Side-chain swaps in a nanobody modelled against a GFA family protein

The target was a GFA family protein from Alphaproteobacteria, possibly a single domain of it.

Target sequence: MKGDLTGSCLCGAVRYTLRDGFRFRPYACHCTDCQTRTGSAFSEHMLFARQDLRIEGELDSGLYNQPSGAVSTIWGCARCKVRIFAESDQRDGFASLRCGTLDRSAEVVPAAHLWVSSKQAWLTLPDGVPALSEQPRT

Starting nanobody, numbered sequentially along the chain: EVQLVESGGGQVETGGSLRLSCQASGSNFSDYELAWFRQRPGKEREFVATISASDDSPTYGSSVKGRFTISRDNAKSTVYLQMNSLKPEDTAVYYCYAISLLYFSWGQGTQVTVSS

Folding the sequences together gives this model.
């Protein structure tokens, strides 16, 4: 997806614009934490440069201590609690967008599936799209 | 995994030009999305330019569009940033960034100083 993007929470109290800039391809995460957070089989995320996000409306935050020792700050609408994005203290200057909040969410196509070791068994993944049992290590 | 080394920084007068290079070592260079970021004194790291792995299409930050050009040479495992019409506000440490599905890496940075 190229060009400026827009999105919102469910209730409309939070809206955002993401300027065109650095973006890494969307991915689907099948880990059990993502299943718990979404109440769904997986979540969709896209990494972006934090400076490109302009957001209006009141947000709440929560902290999540990853097993790696990284601390994530989860940002969502203060009214309806829909998550918009998250930041990690180990990826300064970047954030991860919850792709379902995009106005153009129907155009999102995951370029990879992560944590398929905990993927719900009924899901059939597309041929030719990378599927990783866990998250890549660096 | 990939290791990145920037070069080409230095001091230049306003209106001048510099070309930054980022040499990658490791396998599968053509699979990486490549980008340049910069950190101006006292500010957070900011996006400068990126070039797509799939079709080499570039995207630029608004403050550099029209003045900077990103390019890549997969045969040499190198990404470039041509910087023209430089301004004092372009003074920063410039960082190369590479990301794939498996790995990401930052270079160590190269200083660019634009004097008035």

Every structure and change in binding described here was predicted by computation, and none was measured.

1. With I99->V in the binder's CDR3, the hold on the target was predicted to loosen greatly. I99 had rested against the target's F22 and F24, whereas the valine variant could not be placed on the target with confidence. Valine is only a methylene group smaller, so the result suggested that these rings need the full reach of isoleucine. The starting sequence remained the working design.

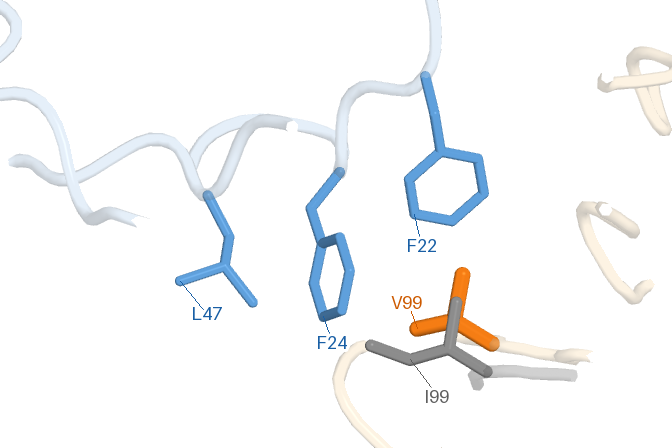
The I99->V swap beside the target's F22, F24 and L47, with the old side chain in gray, the new one in orange and target residues in blue. Dashes in these pictures mark polar contacts in a single prediction; only those that persist from model to model count as bonds in the text.

2. Following S57->A in CDR2, the binder was expected to bind less tightly. The serine had formed a hydrogen bond with the target's K2, which the alanine only grazed. Alanine is serine without its hydroxyl, making that polar group the likely source of the difference. S57 was kept.

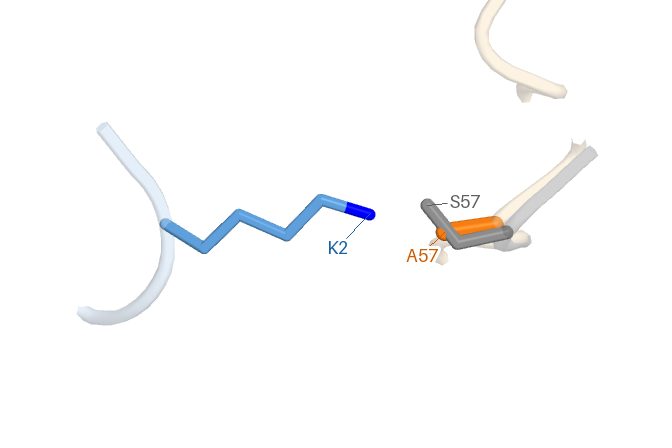
The S57->A swap and the target's K2.

3. The S57->T variant was predicted to lose a great deal of affinity. No reliable complex emerged, although threonine retains a hydroxyl that could in principle have bonded to the target's K2. Its extra methyl may have crowded the site or turned the hydroxyl away. Together with the alanine result, this suggested a need for a side chain both polar and compact, and serine again stayed.

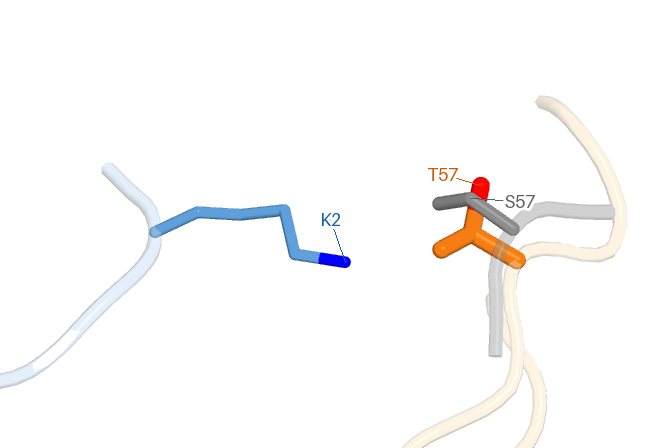
The S57->T swap and the target's K2.

4. Provided F104->D was present in CDR3, the modelled hold on the target tightened. The phenylalanine had lain against the target's R91 and T138. The aspartate gave up that packing and formed a salt bridge with R91. A ring can lie along an arginine, but a carboxylate complements its charge and accepts its hydrogen bonds, which appeared to be worth more here. This candidate became the working design.

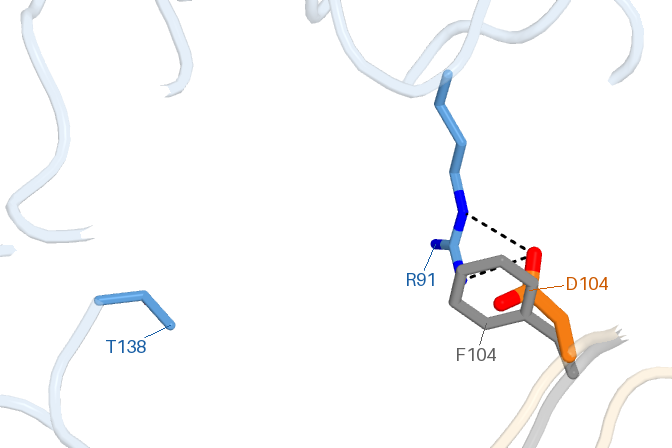
The F104->D swap with the target's R91 and T138.

5. Following L101->F, also in CDR3, the binder was predicted to bind more tightly. Leucine had contacted the target's F24, A112 and P130. Phenylalanine kept F24 and A112, left P130, and reached R25, Y27 and A111. Elsewhere, the backbone of the binder's F47 gained a hydrogen bond to the target's Q51. The broad, flat ring probably covered this largely aromatic and nonpolar patch better than leucine could. The swap joined D104 in the working design.

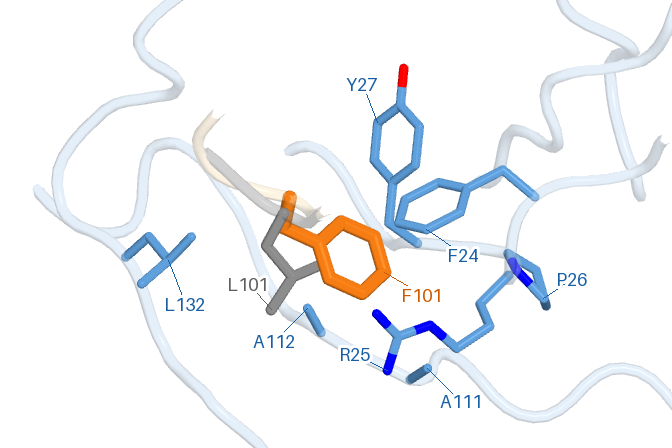
The L101->F swap among the target's F24, R25, P26, Y27, A111, A112 and L132.

6. The F101->H variant showed a large loss of predicted affinity. Histidine contacted the target's A111, A112 and P130, but no longer F24, R25 or Y27. Although the binder's E33 gained packing against the target's R25, the binder's F47, T50 and T59 lost their respective contacts with Q51, F22 and D20. A ring alone was apparently insufficient, perhaps because imidazole is smaller and more polar than phenyl. F101 was retained.

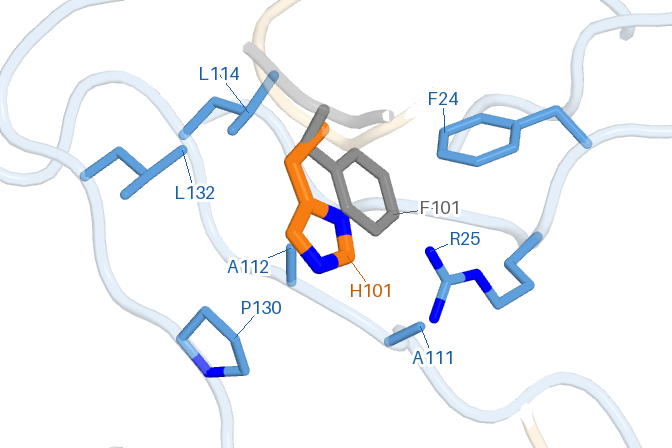
The F101->H swap among the target's F24, R25, A111, A112, L114, P130 and L132.

7. With D104->E, the hold on the target was expected to stay about the same as in the working design. Glutamate preserved the salt bridge with the target's R91 and added packing against that residue, while the backbone bond from the binder's F47 to the target's Q51 disappeared. Charge seemed to matter more than length, plausibly because a flexible arginine can meet either acid. D104 stayed in place.

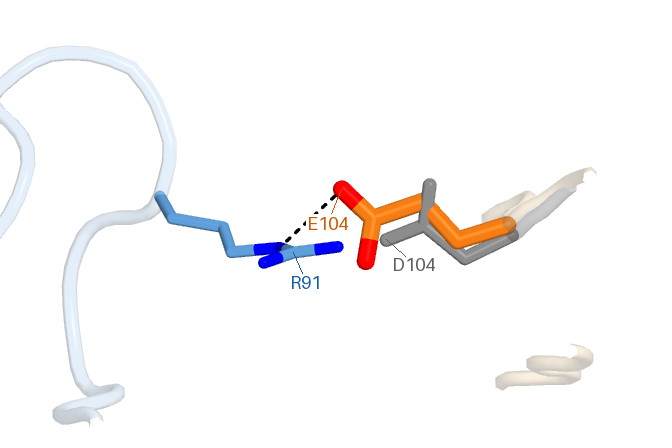
The D104->E swap and the target's R91.

8. Following F101->E, the binder was predicted to bind far less tightly. The phenyl ring had spanned the target's F24, R25, Y27, A111 and A112, and with glutamate the binding arrangement became uncertain. Despite the nearby R25, a carboxylate would probably be costly to strip of water on so nonpolar a surface. Both hydrophobic residues tried here had fared better than both polar ones, and phenylalanine was kept.

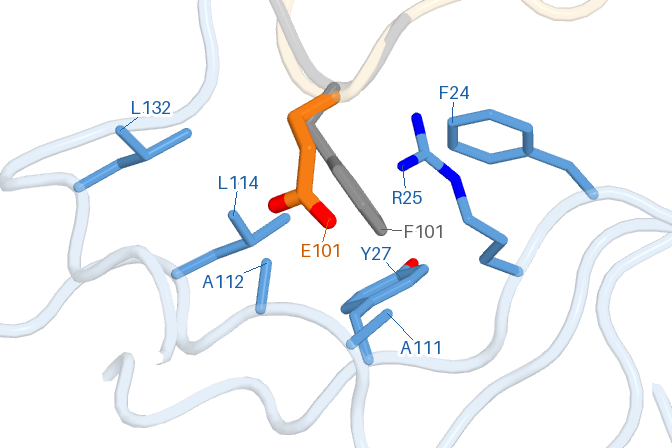
The F101->E variant laid onto the earlier design's pose, with the target's F24, R25, Y27, A111, A112, L114 and L132.

9. The Y97->G variant, altered at the base of CDR3, lost much of its computed affinity. Tyrosine had pressed against the target's F22 and F94, whereas glycine made no lasting contact, and the binder's framework residue F37 also lost its packing on F22. Removing the ring probably opened a gap in an aromatic cluster shared by the two proteins, and glycine may also have made the backbone too flexible. The swap was not carried forward.

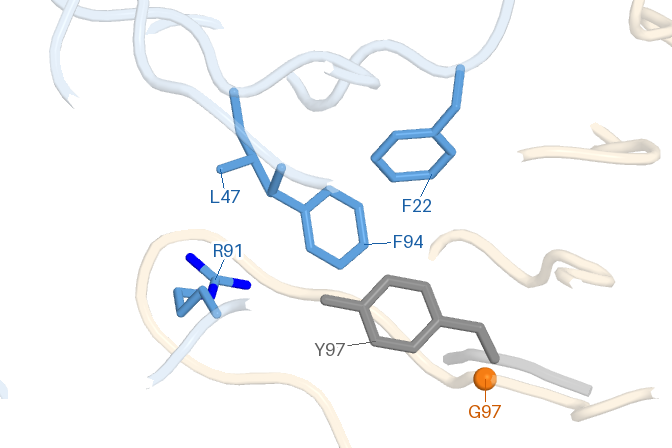
The Y97->G swap with the target's F22, L47, R91 and F94.

10. With T59->Y in CDR2, the predicted hold on the target loosened. In the working design, threonine had hydrogen-bonded to the target's K2 and sat against D20 and G21. Tyrosine kept that packing but bonded to D20 instead. The binder's S57 also lost its bond to K2, its T50 came away from the target's F22, and its F47 lost the bond to Q51. The bulkier residue seemed to gain a new bond at the expense of its neighbours, so T59 remained.

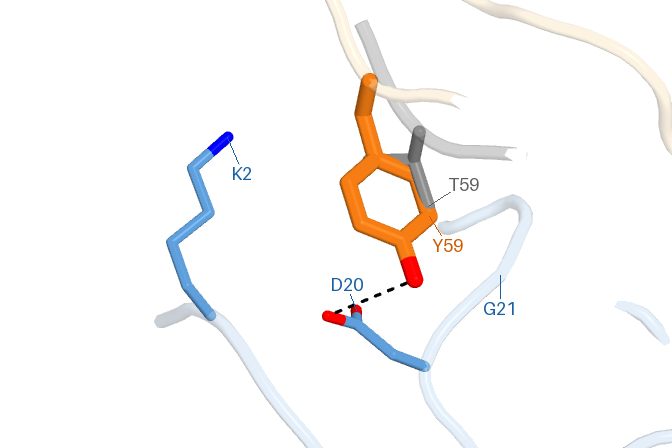
The T59->Y swap with the target's K2, D20 and G21.

11. Following Y97->W, the binder was expected to bind less tightly. Tryptophan met the target's F22 and F94 just as tyrosine had, and the only contact lost was the backbone bond between the binder's F47 and the target's Q51. That loss was a poor explanation, since it had also occurred with D104->E at no apparent cost. The larger indole may simply have fitted less well, though it did better than having no side chain. Y97 was kept.

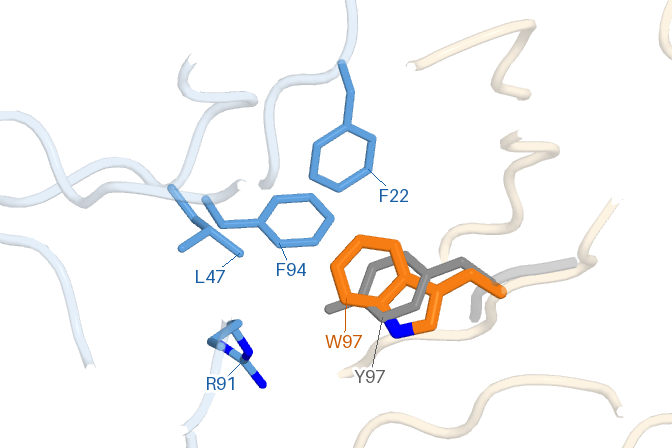
The Y97->W swap with the target's F22, L47, R91 and F94.

12. The P58->E variant, in CDR2, was predicted to keep roughly the affinity of the working design. Proline and glutamate alike only brushed the target's K2, so the added charge found no salt bridge. The bond from the binder's F47 to the target's Q51 was again absent. This side chain appeared to contribute little directly, and the working design was unchanged.

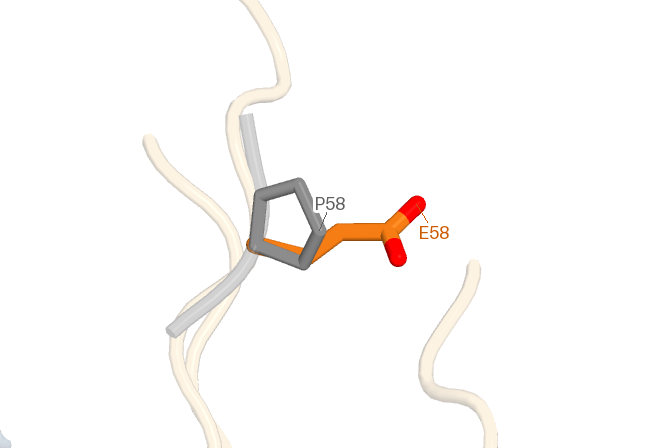
The P58->E swap, with no target residue near enough to be drawn.

13. With D31->R in CDR1, the modelled hold on the target loosened sharply. Both residues had only marginal contact with the target's R25, but the binder's T50 lost its packing on the target's F22, and its F47 lost the bond to Q51. The local contacts did not account for so large an effect. One possibility was repulsion between the new positive charge and R25, which can act without close contact. D31 was retained.

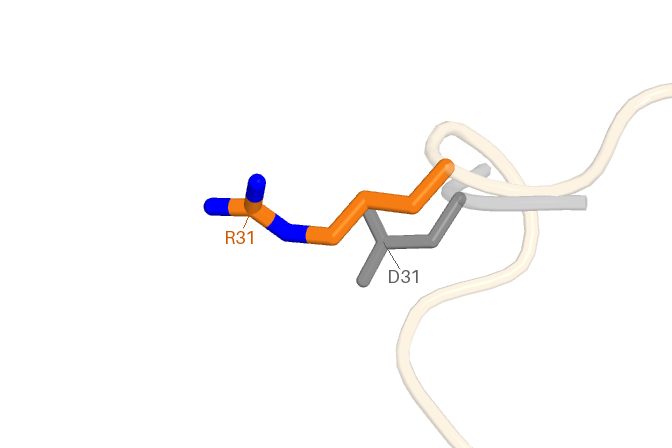
The D31->R swap, with no target residue near enough to be drawn.

14. Following D31->V, the binder was predicted to bind about as tightly as the working design. Valine likewise stayed at the fringe of the target's R25. The backbone of the binder's P58 gained a hydrogen bond to the target's K2, and the binder's Y103 came to rest on T138, with no net benefit. Since the acid was dispensable, the arginine result more likely reflected added positive charge or length than a lost attraction. The swap was not adopted.

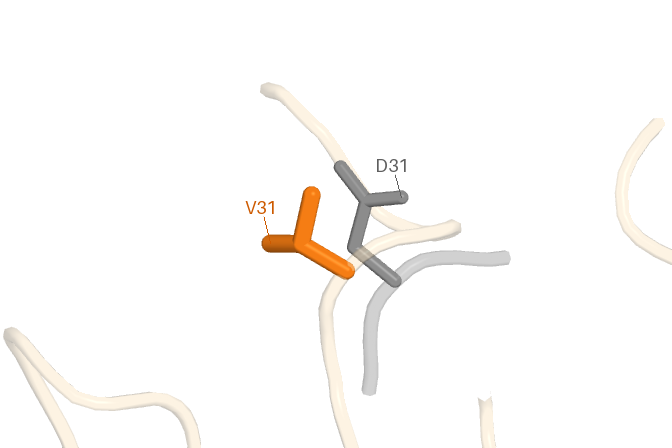
The D31->V swap, with no target residue near enough to be drawn.

15. The E33->Y variant, also in CDR1, suffered a large fall in predicted affinity. Glutamate had lain against the target's F24 and formed a salt bridge with R25, whereas tyrosine yielded no dependable model of the complex. The swap removed the charge and added bulk at once, and either could have been responsible. E33 stayed in the working design.

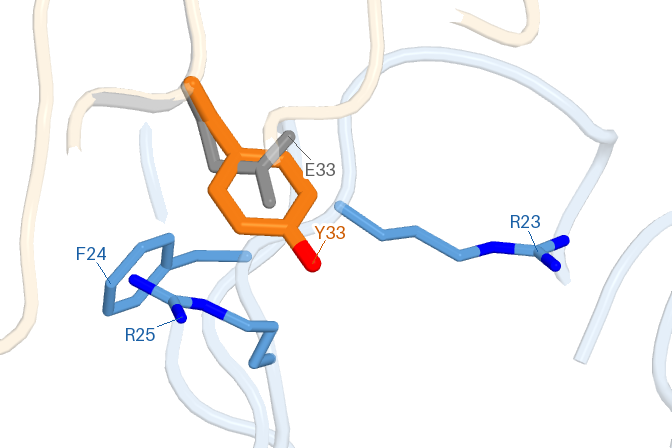
The E33->Y variant laid onto the earlier design's pose, with the target's R23, F24 and R25.

16. Provided E33->D was present, the predicted hold on the target tightened. Aspartate kept both the packing on the target's F24 and the salt bridge with R25. The backbone of the binder's P58 gained a bond to K2, while the binder's F47, T59 and I99 lost their respective contacts with the target's Q51, D20 and F22. These exchanges did not clearly explain the gain, although a shorter acid may make the same bridge with less loss of flexibility. This candidate became the working design.

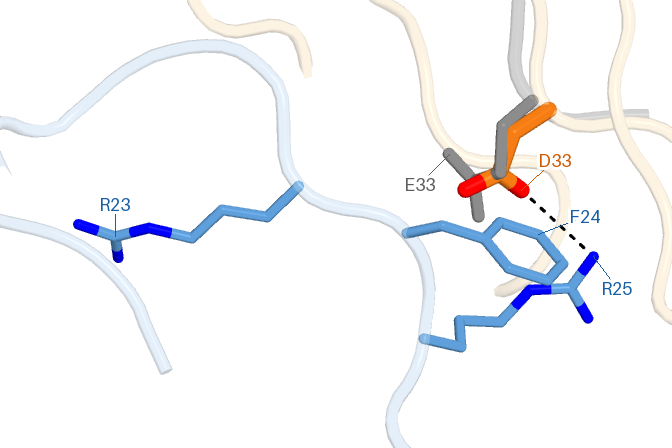
The E33->D swap with the target's R23, F24 and R25.

The best design overall carried E33->D/L101->F/F104->D. It was predicted to bind far more tightly than the starting nanobody, through a confidently modelled interface.

Final sequence: EVQLVESGGGQVETGGSLRLSCQASGSNFSDYDLAWFRQRPGKEREFVATISASDDSPTYGSSVKGRFTISRDNAKSTVYLQMNSLKPEDTAVYYCYAISFLYDSWGQGTQVTVSS

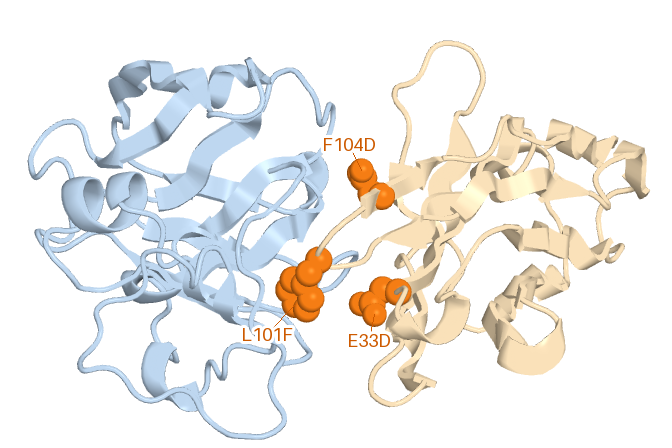
The whole final complex, with the target in pale blue, the binder in pale orange and the side chains that differ from the start as orange spheres.

For this target, the predictions favored a hydrophobic core flanked by acids. The target's F22, F24 and F94 were covered by the binder's A35, Y97 and I99, together with its framework residues F37, F47 and W106. Of these, only positions 97 and 99 were varied, and they did best with tyrosine and isoleucine. Binder position 101 favored a nonpolar aromatic ring, which in the final model extended from the target's F24, R25 and Y27 to A111, A112 and L114, while the neighbouring L102 lay on the target's L132 and P136.

Around this core, the models favored an acid at binder position 33, preferably aspartate, to pair with the target's R25. Either acid suited position 104, where the final aspartate bridged the target's R91 and R137. The edge near the target's K2 and G21 was best served by the binder's small hydroxyl residues S57 and T59, while position 58 tolerated glutamate and position 31 tolerated valine. The predictions argued against shrinking positions 97 or 99, enlarging 57, 59 or 97, removing the hydroxyl at 57, placing a polar residue at 101, replacing the acid at 33 with a bulky ring, or introducing arginine at 31.